A nanobody against a Bacillaceae anti-anti-sigma factor

The surface that this nanobody covers on its target, an anti-anti-sigma regulatory factor from Bacillaceae, is largely helical, with leucines and a phenylalanine lying among charged and polar side chains. All structures and binding outcomes described here come from computation, not measurement.

Target sequence: MVPITKGIAILPLIGEVDTERATLLLEETLKKANELKLSHLLFDLSGVMIVDTMVAHQIFKIVDALGLLGVKTILIGIRPEVAQTMIQLGIDFSKITIEANLEQALLGLNLTIDTLG

Starting nanobody: QVQLQESGGGLVQAGGSLRLSCTTSGLTPNIVELSWFRQAPGEEREFVGAILRRGGGTDYADSVKGRFTISRDNAKNTFYLQMNSLKTEDTAVYYCAALVLKDLRTLRLYDYWGQGTQVTVSS

Residues are numbered sequentially along each chain, not by an antibody scheme. Each design is made from, and compared with, the best so far, called the template.

The first design puts isoleucine in place of Val32, a CDR1 residue resting against the target's Lys61 and Ala65. It ranks higher and becomes the template. Ile32 keeps both neighbours and also reaches target Leu68, so the added carbon probably helps by extending hydrophobic contact along the helix.

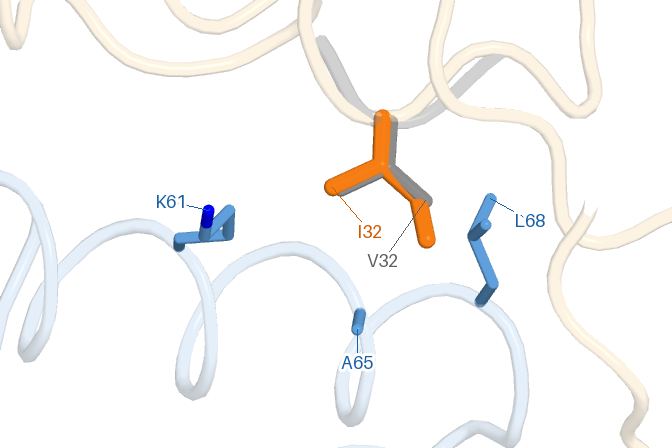
Isoleucine (orange) in place of Val32 (gray), with target Lys61, Ala65 and Leu68 in blue. In every panel, a dashed line is a polar contact in that particular model; the discussion ignores those that don't recur across predictions.

Next comes tyrosine in place of Glu33, the CDR1 residue that hydrogen-bonds to target His57 and forms a salt bridge with Lys61. Predicted affinity is far lower, and no reliable binding arrangement emerges. A neutral ring cannot replace the charge pairing and may also be too bulky.

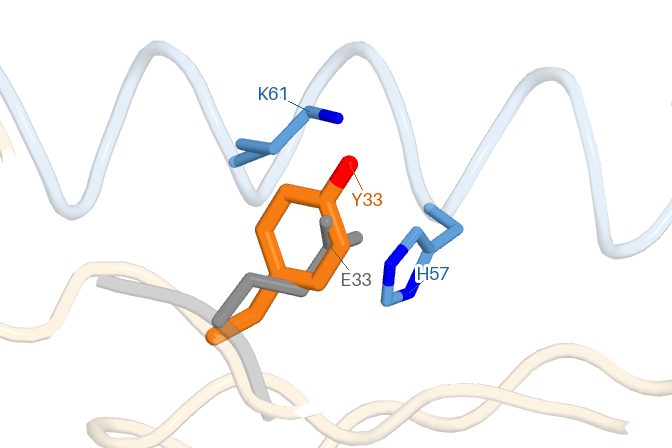
Tyrosine in place of Glu33, overlaid on the template's pose beside target His57 and Lys61.

Leucine in place of Gly57 in CDR2 is paired with glutamate in place of Leu109 in CDR3. The glycine backbone bonds to target His57, while Leu109 lies against target Leu26 and Glu27 and bonds to the latter through backbone. The design ranks about level, and the template stays. Leu57 adds contact with target Ala56 and Phe60, but Glu109 brings a negative charge close to Glu27. A gain and a penalty may be cancelling.

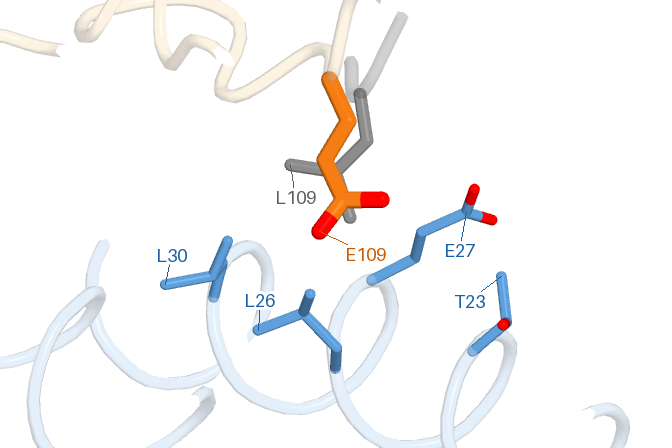
Glutamate in place of Leu109, near target Thr23, Leu26, Glu27 and Leu30.

Histidine in place of Asp59 alters a CDR2 residue that hydrogen-bonds to target Thr53 and touches Met54 and His57. Predicted affinity is essentially unchanged, and the mutation is not kept. The ring meets target His57 and Phe60 while contacts elsewhere come and go, which suggests an even exchange.

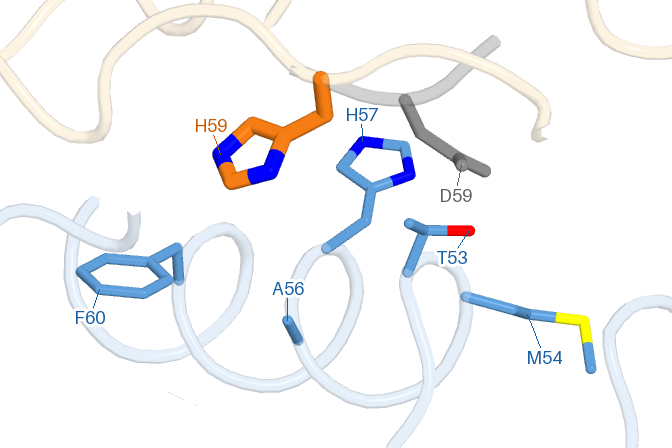
Histidine in place of Asp59, with target Thr53, Met54, His57 and Phe60.

Another design has aspartate in place of Glu33 and asparagine in place of Asp59, changing the partners of target Lys61 and Thr53, respectively. It is a far poorer predicted binder. Asp33 still bonds to target His57 but loses the salt bridge, and Asn59 retains only its contact with His57. The shorter acid probably cannot reach the lysine's charge, although the two mutations' effects cannot be separated.

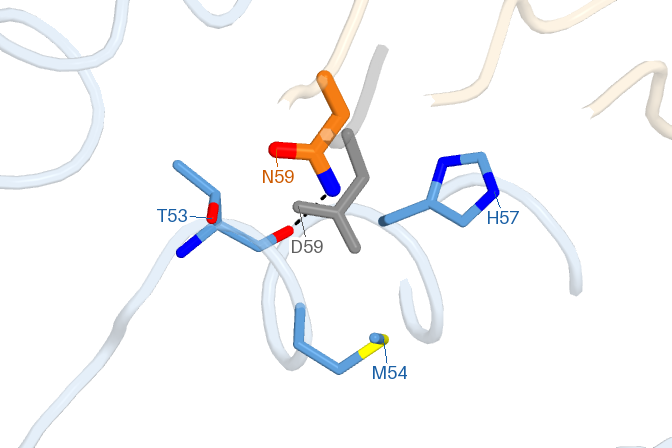
Asparagine in place of Asp59, beside target Thr53, Met54 and His57.

In CDR3, phenylalanine in place of Leu99 accompanies valine in place of Lys102. Leu99 only grazes target Leu26 and Lys61, and Lys102 has no lasting contact. The pair underperforms by a wide margin in silico. The complex cannot be modelled with confidence, so there are no contacts to explain the drop or assign it to either mutation.

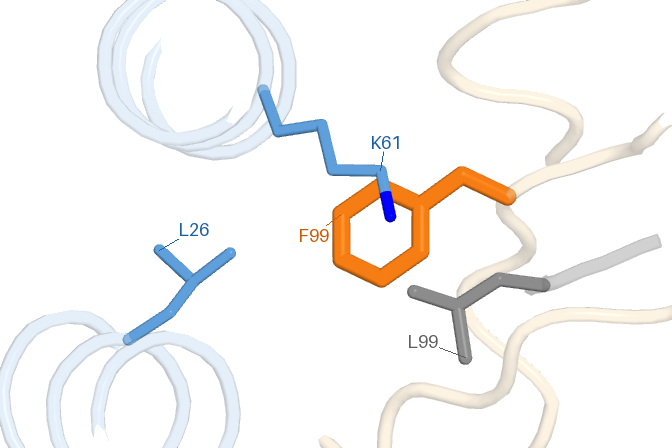
Phenylalanine in place of Leu99, with target Leu26 and Lys61.

Three mutations then come together: alanine in place of Arg54, serine in place of Gly55 and isoleucine in place of Leu107. In CDR2, Arg54 skims target Asp64, Leu68 and Lys95, and Gly55 makes a backbone hydrogen bond to Asp64. In CDR3, Leu107 sits among target Leu30, Lys31, Asn34 and Leu69. This design outperforms the template in silico, and all three mutations carry forward. Ala54 settles against Asp64, while Ser55 adds a hydrogen bond to that acid and pairs its backbone with that of target Asp92. Ile107 keeps the same neighbours, and the binder's Leu101 and Leu104 now reach Leu69. A better fit around Asp64 is a plausible cause, but no single mutation can be credited.

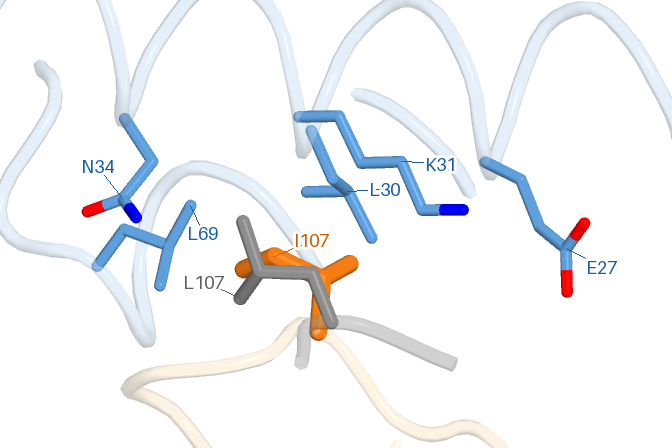
Isoleucine in place of Leu107, among target Leu30, Lys31, Asn34 and Leu69.

Threonine in place of Ser55, the partner of target Asp64 and Asp92, is combined with isoleucine in place of Leu99, at the fringe of target Leu26 and Lys61. The result ranks lower. Thr55 preserves the serine's bonds and Ile99 meets Lys61, while the binder's Arg105 loses a backbone hydrogen bond to target Asn34. The local contacts do not explain the decline.

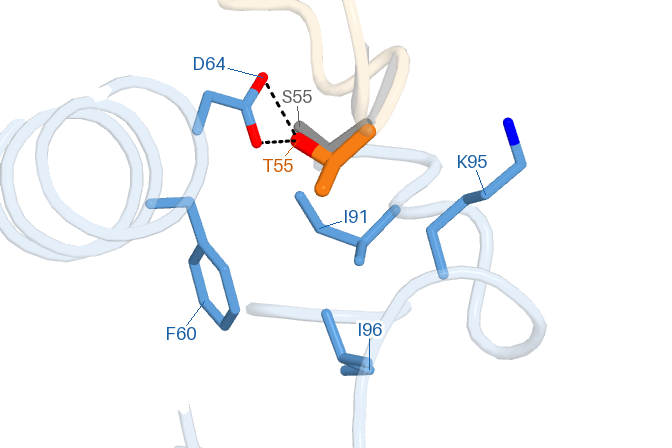
Threonine in place of Ser55, near target Phe60, Asp64 and Ile96.

The next design carries histidine in place of Ser55, tyrosine in place of Leu104 and lysine in place of Leu109. On the target, the serine bonds to Asp64 and Asp92, Leu104 touches Leu69, and Leu109 covers Leu26, Glu27 and Leu30. Predicted affinity is lower. His55 still bonds to both aspartates, but Tyr104 moves to Leu30 and Lys31, and Lys109 makes no stable contact. Lost leucine packing may outweigh a new salt bridge between binder Arg108 and target Glu27.

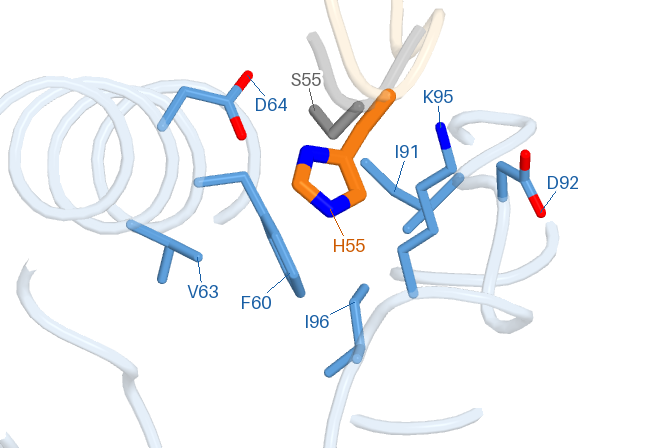
Histidine in place of Ser55, with target Asp64, Asp92 and Ile96.

Tyrosine in place of Leu52 and serine in place of Asp59 both fall in CDR2. Leu52 nestles among target His57, Phe60 and Lys61, and Asp59 in this template touches only His57. The design ranks far lower and yields no dependable model of the complex. Tyrosine may overfill the leucine's space, though the serine could contribute too.

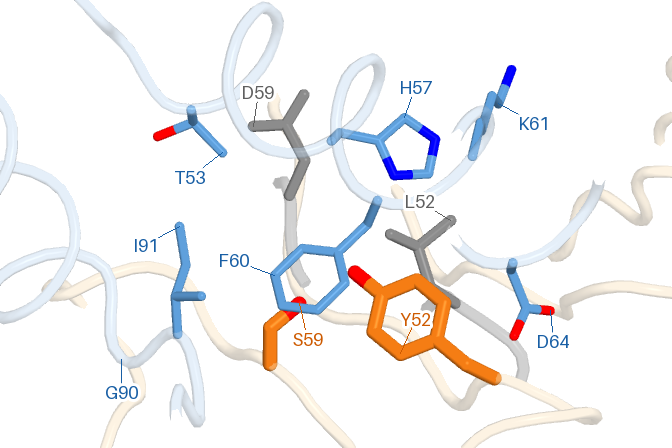
Tyrosine in place of Leu52 and serine in place of Asp59, near target Thr53, His57, Phe60 and Lys61.

Glutamate in place of Asp59, beside target His57, is tried with tyrosine in place of Leu109, which spans target Leu26, Glu27 and Leu30. This is a poorer predicted binder. Glu59 gains a hydrogen bond to target Thr53 and contact with Met54, whereas Tyr109 keeps the leucines but leaves Glu27. The ring may fit this helix less well, but the contacts give no clear explanation.

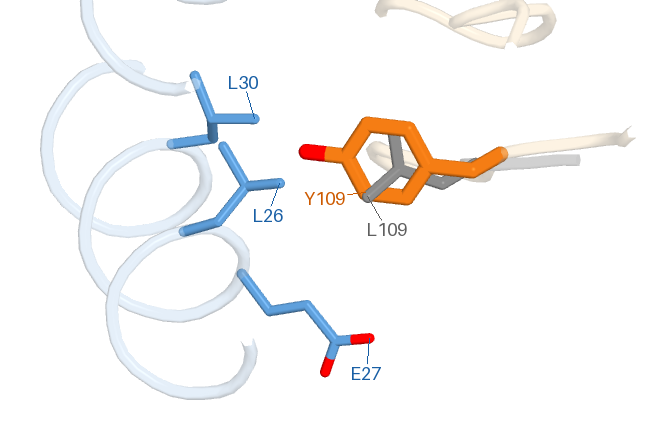
Tyrosine in place of Leu109, with target Leu26, Glu27 and Leu30.

Phenylalanine in place of Glu33 comes with serine in place of Leu99. The glutamate bonds to target His57 and Lys61, and the leucine brushes Leu26 and Lys61. Predicted affinity falls steeply, and the nanobody finds no convincing placement. Although the serine's share is unknown, every design that loses the Glu33 salt bridge has fared much worse, which points to that pairing as an anchor.

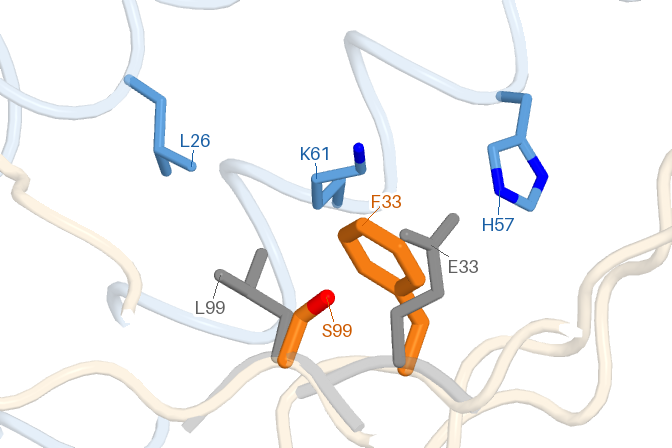
Phenylalanine in place of Glu33 and serine in place of Leu99, overlaid on the template's pose with target Leu26, His57 and Lys61.

Valine in place of Gly57 is joined by valine in place of Lys102. The glycine now only skirts target His57 and the stretch from Leu89 to Ile91, and the lysine has no regular partner. The design is a better predicted binder and becomes the template. Val57 lies against target His57 and Phe60 and restores the backbone bond to His57, although Ser55 loses its link to target Asp92. Val102 stays off the target, so the packing at position 57 is the likelier cause, though it is not tested alone.

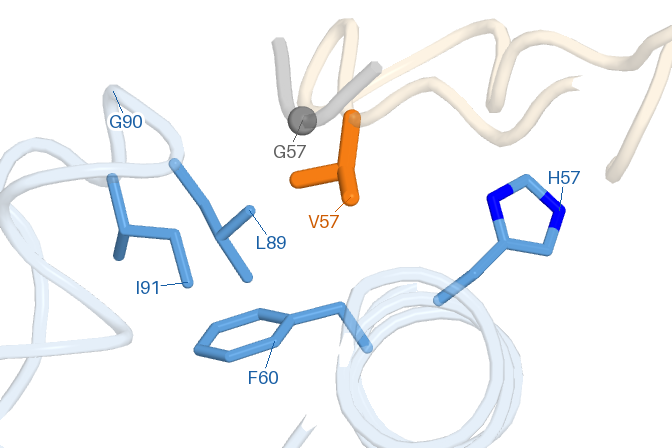
Valine in place of Gly57, with target His57, Phe60, Leu89, Gly90 and Ile91.

On this template, phenylalanine in place of Leu99 is paired with isoleucine in place of Leu104. The first leucine lightly touches target Leu26 and Lys61, and the second rests on Leu69. The ranking hardly moves, and neither mutation is kept. Phe99 meets its neighbours more fully and Ile104 holds Leu69. Phenylalanine and Val102 coexist here, so their earlier poor showing seems to depend on the surrounding sequence or on uncertainty in the modelling.

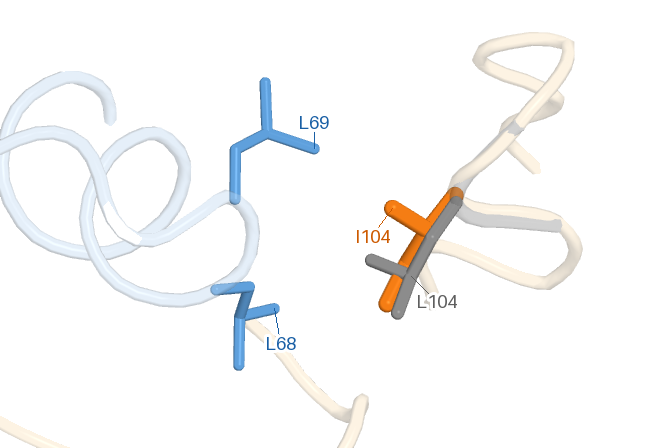
Isoleucine in place of Leu104, beside target Leu68 and Leu69.

Valine in place of Leu34 shortens a CDR1 residue with no persistent target contact. The design performs on a par with the template, which is retained. Valine also makes no contact, the probable reason that little changes.

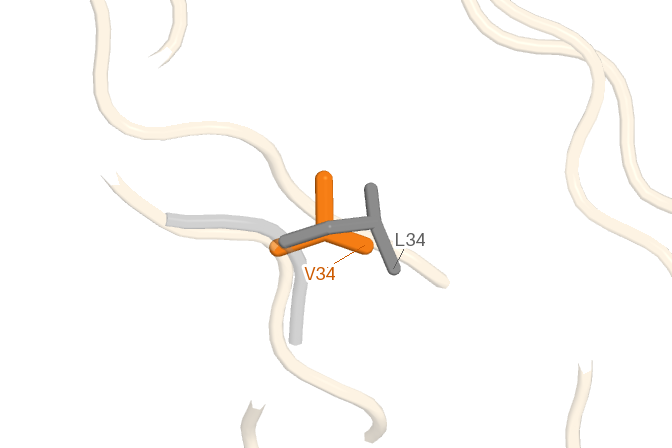
Valine in place of Leu34, with no target residue near enough to draw.

Phenylalanine in place of Leu99, at the edge of target Leu26 and Lys61, returns alongside glutamate in place of Tyr110, a CDR3 residue that does not engage the target. Predicted affinity is much the same, and the template stands. Phe99 again contacts both residues, Glu110 finds no partner, and binder Leu109 loses touch with Leu26. Extra packing at position 99 appears to bring no net benefit.

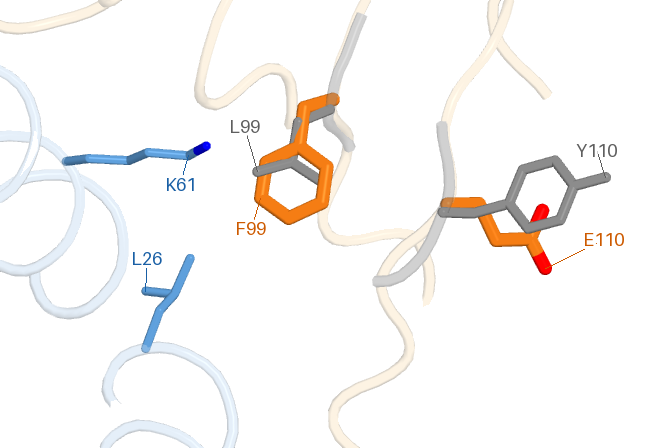
Phenylalanine in place of Leu99 and glutamate in place of Tyr110, with target Leu26 and Lys61.

Serine in place of Asp59 is combined with valine in place of Leu109. The aspartate now bonds to target Thr53 and touches Met54 and His57, while the leucine covers target Leu26, Glu27 and Leu30. The design underperforms in silico. Ser59 keeps only His57, and Val109 scarcely reaches Glu27 and Leu30. Both side chains seem too short to preserve the old contacts, and either could account for the loss.

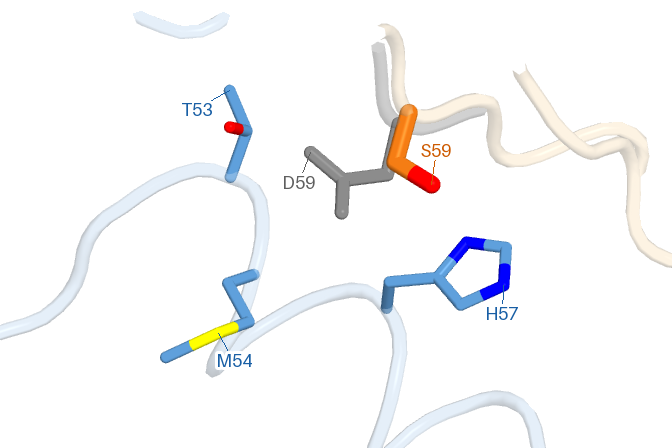
Serine in place of Asp59, near target Thr53, Met54 and His57.

Asparagine in place of Asp103 neutralizes a CDR3 residue that has no settled contact with the target. It ranks about equal and is not adopted. The amide likewise finds no partner, suggesting that this charge matters little to the interface.

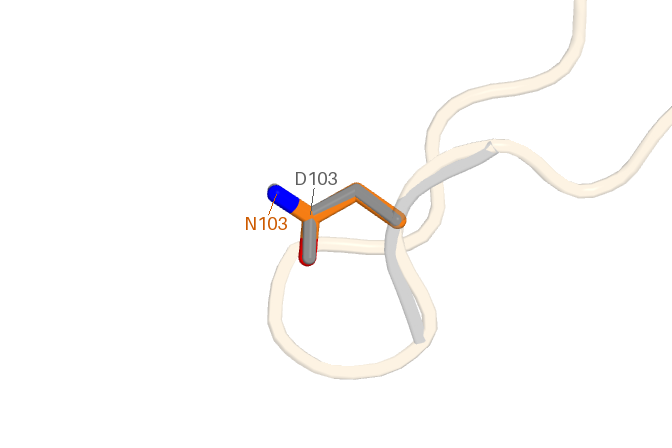
Asparagine in place of Asp103, with no target residue close enough to show.

The best design overall carries Ile32, Ala54, Ser55, Val57, Val102 and Ile107. It is a far better predicted binder than the starting nanobody, and its interface is modelled with confidence.

Final nanobody: QVQLQESGGGLVQAGGSLRLSCTTSGLTPNIIELSWFRQAPGEEREFVGAILRASGVTDYADSVKGRFTISRDNAKNTFYLQMNSLKTEDTAVYYCAALVLVDLRTIRLYDYWGQGTQVTVSS

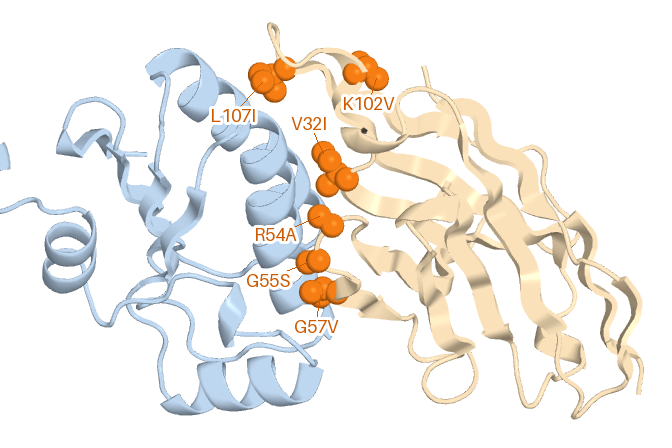
The final complex, with the target pale blue, the nanobody pale orange and the mutated side chains as orange spheres.

Against this target, the predictions favor a binder that engages His57, Phe60, Lys61 and Asp64 with both polar bonds and compact hydrophobic groups. In CDR1, that means glutamate at position 33 for target Lys61 and His57, and isoleucine at 32 against Ala65. In CDR2, they favor Leu52 and Val57 over target His57 and Phe60, and small residues, Ala54 and the hydrogen-bonding Ser55, at Asp64. Binder Asp59 suits target Thr53, although histidine does about as well. In CDR3, aliphatic side chains at 101, 104, 107 and 109 cover the target's Leu26, Leu30, Leu68 and Leu69.

The changes tried at binder positions 34, 103 and 110 make little predicted difference. The clearest thing to avoid is replacing Glu33. With less certainty, because the mutations come in combination, the predictions also disfavor tyrosine at 52, residues larger than serine at 55, and exchanging Leu109 for a charged, aromatic or shorter side chain.